# Substitutions in a minibinder against a Bradyrhizobium DUF3658 protein

Target, a DUF3658 domain-containing protein: MEDELLQPIYDQYPDLEPPKSKREPVEYICELTWEEVQLPPSVTEERFDEIILSVMKPTWRKTAMMVTYVLDRCKELGLPIEGEAIAARLKVLSEADRIEGIGDLRDWFGSEVRLKD

Starting binder: SKKEQKKVIEMLRKKLRRKAASLLSTMSKREAIDQFWDAAREAMQFVQRKFGNDKKLRKEVFEMIRKVFKEFFNQ

Backbone model:
């Protein structure tokens, strides 16, 4: 019951099924550091932070979900911002204690973020 | 192979769509969203185990997941 999504696939590829007693982290690691990000000339760090914070909620959300919503907001604003840049900035904001983060934010599926209380 | 990658991505897209619909029919939208991302995590892990940790492939899978998420949970 717990593994309904993938169980039929593992029946066909049993050598790929992880041990039931251990769940492996997703290796969706964002290798882009904030120092490597080049924002569009019209977008300051302050504006980018305001965009990110405007999307965040005080309730915990998966980092992948937040990246999705911020991507949508950037698209609405006509800003060519990629998901890795958003994730890199979320890590900066978390390390600066401007947002709450739990887990390794480079792992978008295993970590969560929220506005500070 | 790219052909095999595309077949697996399409299979996972169909399964994630079915899962999203089932979650929405059985629980609150908030709980369904949380469980959807758990299912998405499993789909990404499967791709990584089958095809390795390829950055381009990860982006393609994430884009598929985002499209499914928005189809069922956008608002």
């Amino acid at each position: 019951m717990e593994d309904e999504l993938l169980q039929p696939i593992y029946d066909q590829y049993p050598d790929l099924e992880p041990p039931k007693s251990k769940r492996e982290p997703v290796e969706y690691i964002c290798e882009l550091t904030w120092e490597e990000v080049q924002l569009p000339p019209s977008v300051t760090e302050e504006r980018f932070d305001e965009i990110i914070l405007s999307v965040m909620k005080p309730t915990w959300r998966k980092t992948a979900m937040m990246v999705t919503y911020v991507l949508d907001r950037c698209k609405e604003l006509g800003l060519p911002i990629e998901g890795e840049a958003i994730a890199a900035r979320l890590k900066v904001l978390s390390e600066a204690d401007r947002i709450e983060g739990i887990g390794d934010l480079r792992d978008w599926f295993g970590s969560e973020v929220r506005l500070k209380d | 192979s790219k052909k095999e990658q595309k077949k697996v991505i399409e299979m996972l897209r169909k399964k994630l769509r079915r899962k999203a619909a089932s979650l929405l029919s059985t629980m609150s939208k908030r709980e369904a969203i949380d469980q959807f991302w758990d299912a998405a995590r499993e789909a990404m892990q499967f791709v990584q185990r089958k095809f390795g940790n390829d950055k381009k492939l990860r982006k393609e899978v994430f884009e598929m997941i985002r499209k499914v998420f928005k189809e069922f949970f956008n608002q």

The site combined a helical face of the target, including Ala64, Met65, Thr68 and Asp72, with loops bearing Glu24 to Tyr28, Lys62, Trp108 and Phe109. The 75-residue binder met it mainly through helices 2 and 3. All structures and binding outcomes here are computational predictions, and none came from an assay.

## Helix 2 and the flanking positions

Round 1 tried R41G. The binder's Arg41 had hydrogen-bonded to the backbone of target Glu24 and packed against Val26 and Phe109, close to the positive Arg23. Predicted affinity improved. Gly41 only grazed Val26 and Phe109, and binder Glu42 no longer lay near target Asp3. Relief of these two like-charge pairings probably outweighed the lost contacts. R41G was carried forward.

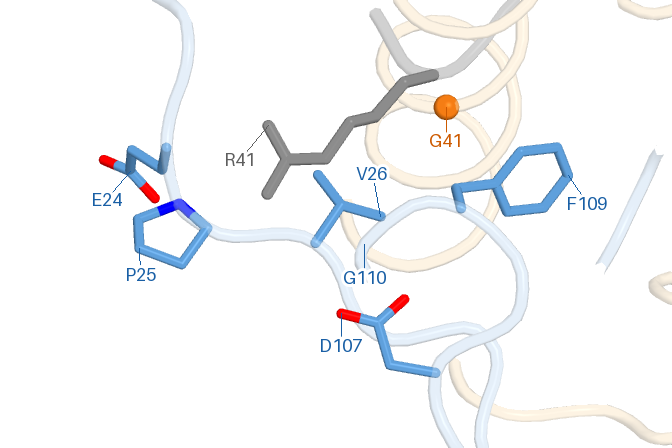
R41G near target Glu24, Val26 and Phe109, with the old side chain gray, the new residue orange and target residues blue. These views use one predicted model apiece and draw its polar contacts as dashes; the text goes by what most predictions agree on, which may be fewer bonds.

Round 2 tried Q48P+K70L. Gln48 had brushed target Glu27 and Tyr28, while Lys70, in helix 3, formed a salt bridge with target Asp72. The predicted change in binding was a large decrease. Pro48 made no lasting contact, Leu70 lay against target Thr68, Tyr69 and Asp72, and binder Lys55 lost its bridge to Glu84. Either a proline disrupting helix 2 or the missing charge at 70 could have been responsible.

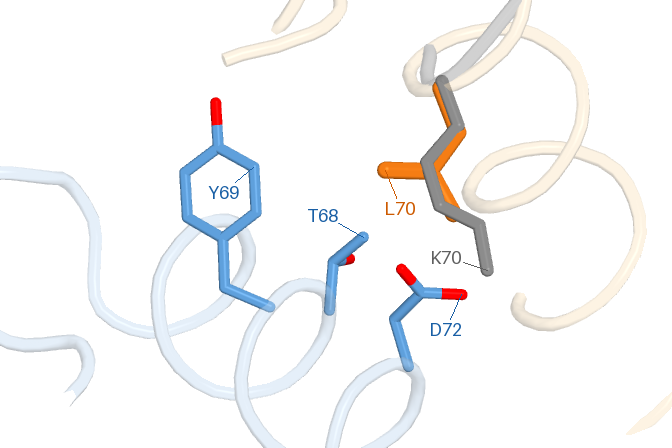
K70L beside target Thr68, Tyr69 and Asp72.

Round 3 tried S22A+K67E, in helices 1 and 3, where neither residue had steady contact with the target. The prediction, in short, was no real change in binding. Both replacements also stayed clear, which probably made even a charge reversal tolerable. Neither was kept.

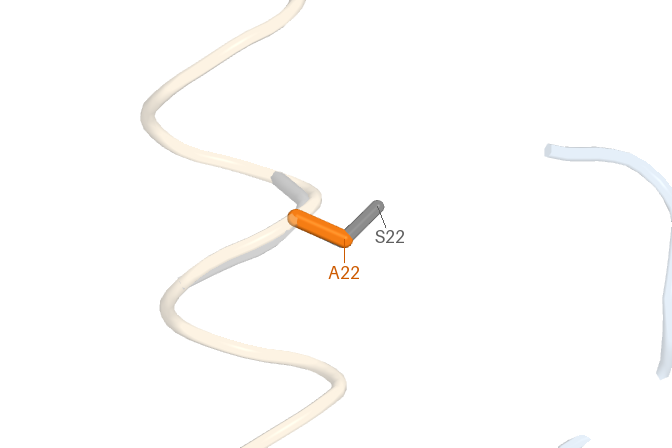
S22A, with no target residue near enough to draw.

Round 4 tried Q45V. Gln45 had only skimmed target Glu24, Pro25 and Val26. The model left the interface about as strong as before. Val45 made no steady contact, suggesting that this position contributed little at that stage. Gln45 stayed.

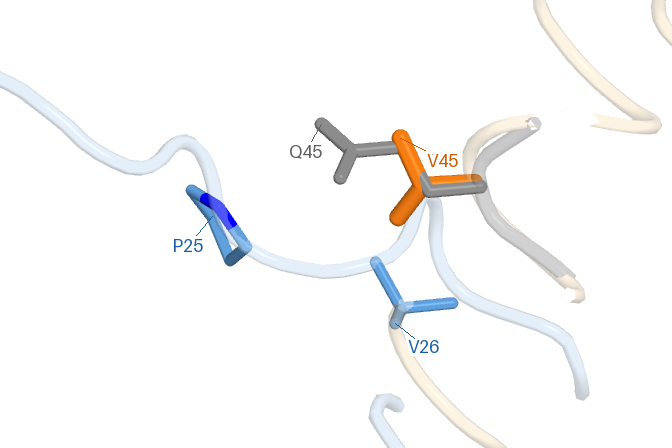
Q45V near target Pro25 and Val26.

## The patch around target Met65 and Phe109

Round 5 tried W37Y. The binder's Trp37, in helix 2, had packed against target Lys62, Ala64, Met65 and Phe109. With tyrosine in place, predicted binding was far weaker than for the best design so far. Tyr37 reached the same residues, but binder Asp38 lost its salt bridge to Lys62, Phe62 left Phe109, and Asp34 came near the like-charged target Glu112. The smaller, more polar ring probably filled this patch less well and unsettled its neighbours.

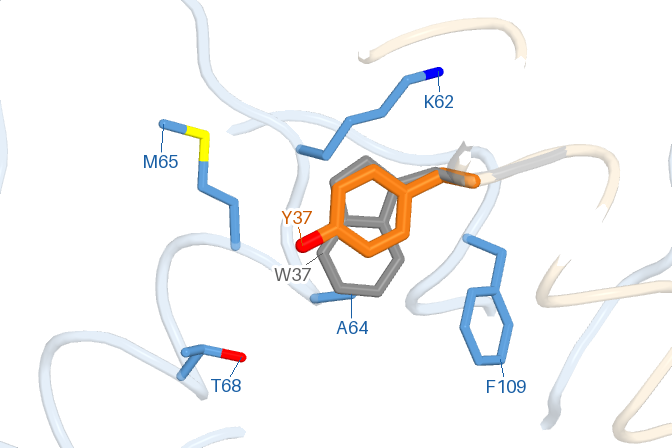
W37Y among target Lys62, Ala64, Met65 and Phe109.

Round 6 tried W37E+E42Q, replacing the same tryptophan and a glutamate that no longer touched the target steadily. Computed affinity turned out much lower. No reliable bound arrangement emerged, so new contacts could not be read. A carboxylate would suit the largely nonpolar patch poorly, although E42Q was not tested separately.

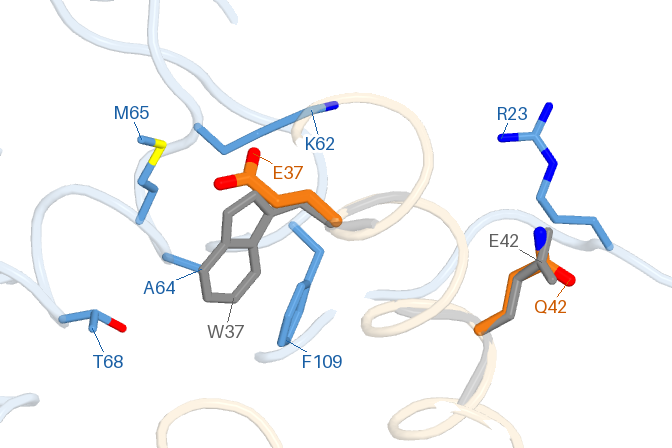
W37E+E42Q overlaid on the earlier pose, with target Arg23, Lys62, Met65 and Phe109.

Round 7 tried A40I+R49Y, both in helix 2. Ala40 had rested on target Phe109, and Arg49 had just reached Glu24. Predicted affinity worsened sharply. Ile40 still met Phe109, and Tyr49 found target Pro18 and Lys22. However, binder Trp37 exchanged Lys62 for Thr68, and Phe69 lost Met65. Added bulk at either position may have shifted the binder on the patch.

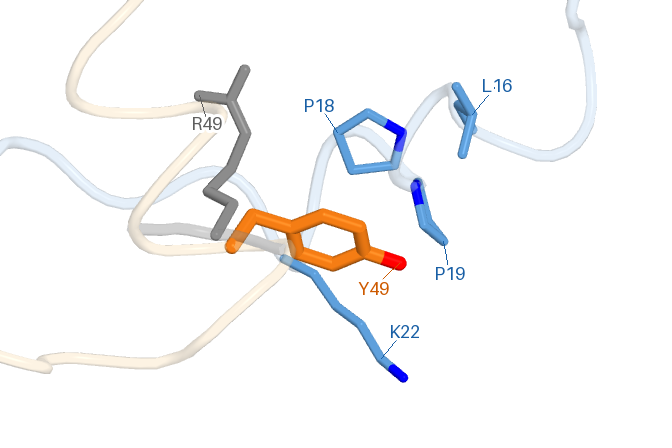
R49Y near target Leu16, Pro18, Pro19 and Lys22.

Round 8 tried W37Q+K59R. Besides the tryptophan, this replaced helix 3's Lys59, which had a salt bridge to target Glu82. The modelled change in binding was a steep decrease, and the binder could not be placed with confidence. Arginine preserved the charge at 59, so losing the broad indole ring seemed the likelier cause.

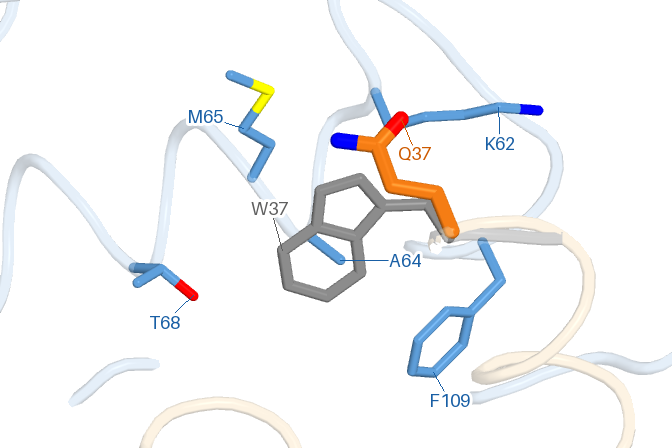
W37Q overlaid on the earlier pose, with target Lys62, Ala64, Met65 and Phe109.

Round 9 tried W37I+R66L. Trp37 had covered the patch, and helix 3's Arg66 had lain along target Thr68 and Leu71. The short verdict was much worse predicted binding, again with no dependable pose. Taken with W37Y, this suggested that position 37 needed tryptophan's size and shape as well as its hydrophobicity, though R66L may have contributed.

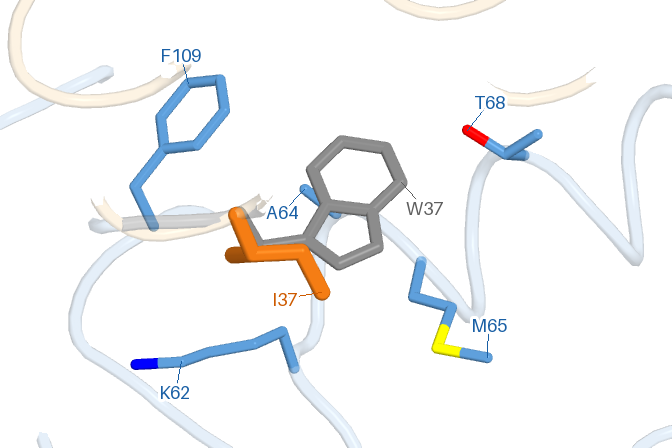
W37I overlaid on the earlier pose, with target Lys62, Ala64, Met65 and Phe109.

Round 10 tried R66Y alone, again replacing the arginine on target Thr68 and Leu71. The model indicated a greatly weakened interface. Tyr66 kept Thr68 and hydrogen-bonded to target Asp72 and Lys75, but lost Leu71, while binder Phe69 moved from Met65 to Thr68. A rigid ring perhaps fitted less well than a long, flexible cation near the acidic Asp72. None of the substitutions from rounds 5 to 10 was kept.

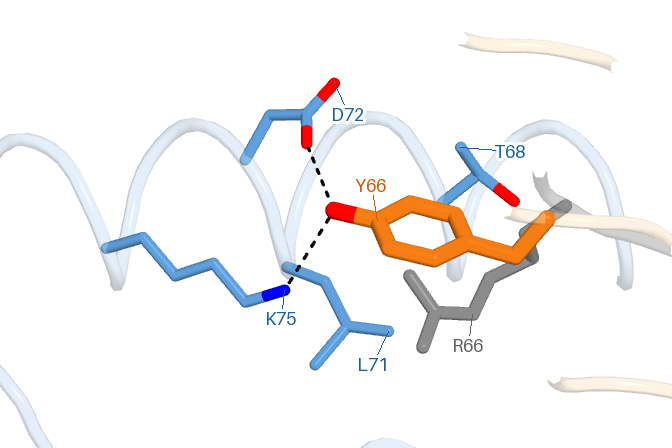
R66Y beside target Thr68, Leu71, Asp72 and Lys75.

## The Glu27 loop and the edges of the site

Round 11 tried E4R+Q48V. Glu4, in helix 1, had no steady target contact, and Gln48 lightly touched target Glu27 and Tyr28. With both in place, predicted binding was stronger than for the best design so far. Arg4 remained out of contact, whereas Val48 packed against both loop residues. Binder Arg49 gained a salt bridge to Glu27, and Asn53 a hydrogen bond to its backbone. A compact nonpolar side chain may have let the loop settle closer, but the added positive charge could also have helped against this acidic target. Both were carried forward.

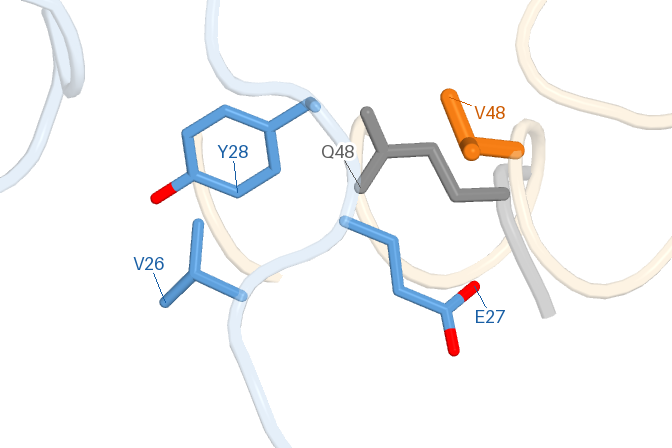
Q48V beside target Val26, Glu27 and Tyr28.

Round 12 tried Q45K+K50D. By now Gln45 hydrogen-bonded to the backbone of target Pro25 and Glu27 and packed on Val26 and Tyr28, while Lys50 had no steady partner. Predicted affinity came out lower. Lys45 retained only Val26, Asp50 touched target Leu16, and binder Val48, Arg49 and Asn53 all let go of Glu27. New helix 1 contacts evidently did not compensate. Gln45 may have mattered more than in round 4, though the acid at 50 could share the blame.

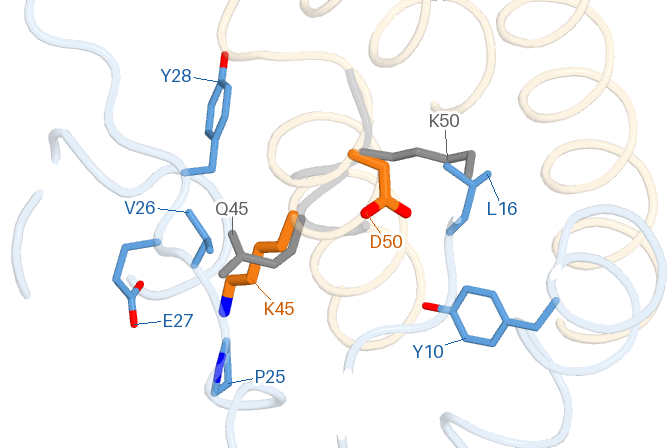
Q45K+K50D near target Tyr10, Leu16 and Pro25 to Tyr28.

Round 13 tried E42K+V48I. Glu42 had no regular contact, and Val48 lay on target Glu27 and Tyr28. Predicted affinity was maintained. Lys42 stayed clear and Ile48 kept only Glu27, while binder Met44 lost Tyr28 and both Arg49 and Asn53 lost their bonds to Glu27. Gains along helix 1, including a bridge from Arg4 to target Asp15, may have offset this. The pair was not kept.

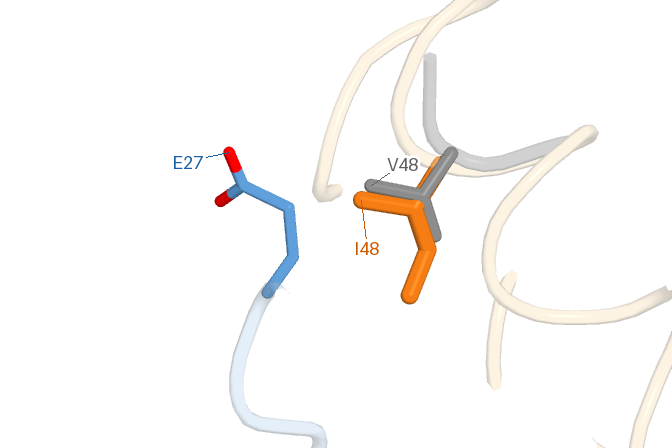
V48I beside target Glu27.

Round 14 tried K7E+K55R. Lys7 had no steady target contact, while Lys55, in helix 3, bridged target Glu82 and Glu84. The computed change in binding was essentially none. Glu7 stayed clear and Arg55 kept both bridges, suggesting that either cation suited this acidic pair. Binder Arg49 lost its Glu27 bridge without apparent cost. Neither substitution was kept.

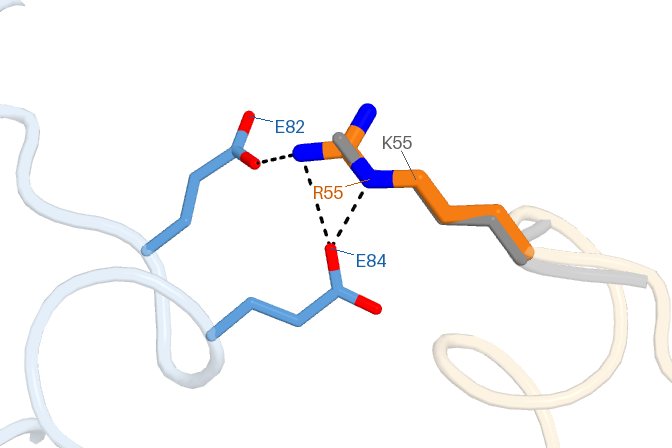
K55R beside target Glu82 and Glu84.

Round 15 tried N53R in the loop between helices 2 and 3, where Asn53 had hydrogen-bonded to the backbone of target Glu27. In brief, the prediction was unchanged binding. Arg53 formed a salt bridge with Glu27 while Arg49 lost its own, so one arginine probably just stood in for the other. Helix 1 also gained contacts, but Asn53 was retained.

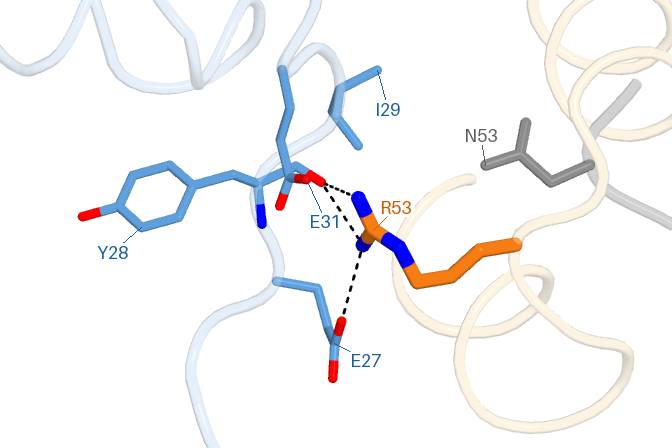
N53R near target Glu27, Tyr28, Ile29 and Glu31.

Round 16 tried N53D, replacing the same hydrogen-bonding asparagine. The model reported a weakened interface. Asp53 made no steady contact, binder Val48 and Arg49 lost their packing and salt bridge with Glu27, and Arg58 lost its bridge to target Glu84. Unlike asparagine or arginine, aspartate has no side-chain hydrogen-bond donor and would be expected to repel Glu27.

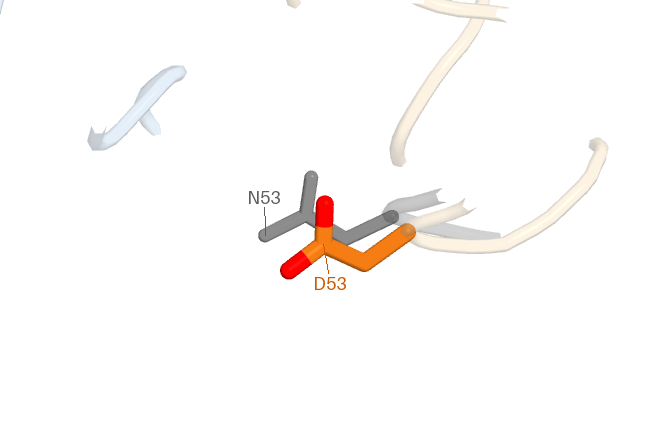
N53D, with no target residue close enough to show.

Round 17 tried D38Y+F69L. Asp38, in helix 2, had a salt bridge to target Lys62, and Phe69, in helix 3, packed on target Met65 and Tyr69. With this pair, predicted binding was weaker than for the best design so far. Tyr38 packed against and hydrogen-bonded to Lys62, Leu69 kept only Met65, and binder Arg49 and Asn53 lost their bonds to Glu27. Giving up either the charge pair or the aromatic contact could explain the decline.

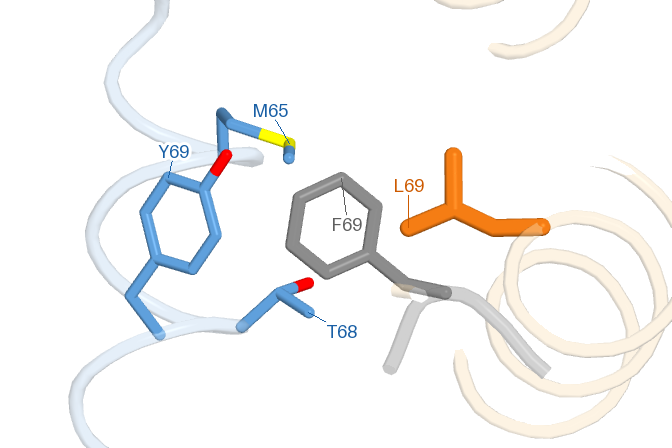
F69L beside target Met65, Thr68 and Tyr69.

Round 18 tried Q45W, replacing the glutamine bonded to the backbone of target Pro25 and Glu27. Modelled affinity turned out lower. Trp45 touched only Val26, and binder Val48, Arg49 and Asn53 lost Glu27. Round 13 had tolerated some of those losses, so the missing Gln45 hydrogen bonds, or the ring's bulk, were the likelier cause.

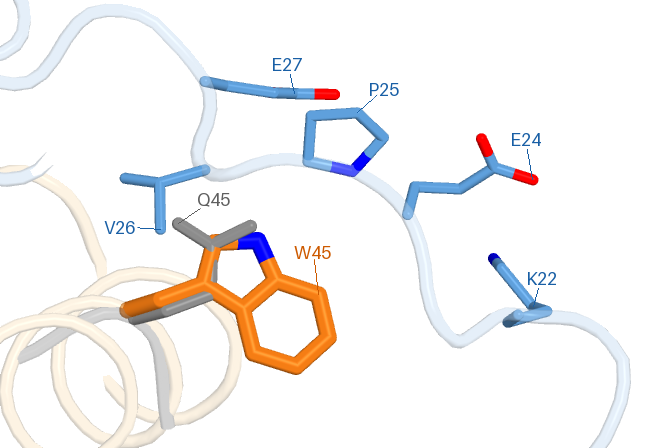
Q45W near target Lys22 and Glu24 to Glu27.

## The complex and what the target favors

The best design overall came from round 11 and carried E4R+R41G+Q48V. Its interface was modelled with confidence, and its predicted binding was far better than that of the starting binder.

Final binder: SKKRQKKVIEMLRKKLRRKAASLLSTMSKREAIDQFWDAAGEAMQFVVRKFGNDKKLRKEVFEMIRKVFKEFFNQ

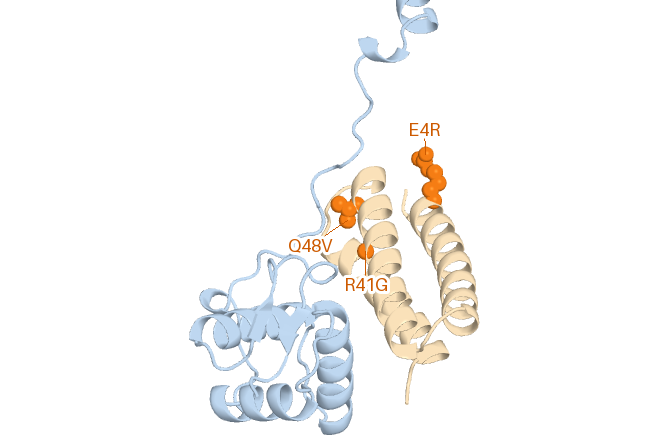
The final complex, with the target pale blue, the binder pale orange and the substituted side chains as orange spheres.

The predictions favored a nonpolar core over target Ala64, Met65 and Phe109, built around binder Trp37 and supported by Ile33, Ala40, Met44, Phe62, Ile65 and Phe69. Every variant lacking Trp37 fared far worse, even the one with tyrosine. Along the target's Pro25 to Tyr28 loop, they favored glycine over arginine at binder position 41, a hydrogen-bonding glutamine at 45, a branched nonpolar residue at 48, and asparagine or arginine at 53.

Around that core, the favored design paired opposite charges: binder Asp38 with target Lys62, Lys55 and Arg58 with the Glu82 and Glu84 region, and Lys70 with Asp72. It also kept Arg66 along target Thr68 and Leu71.

The predictions argued against positive charge near target Arg23, an acid at binder position 53, tyrosine at 66 and, once the loop was engaged, tryptophan at 45. Proline at 48, added bulk at 40 or 49, and leucine at 69 or 70 were also suspect, although each was tested only alongside another substitution.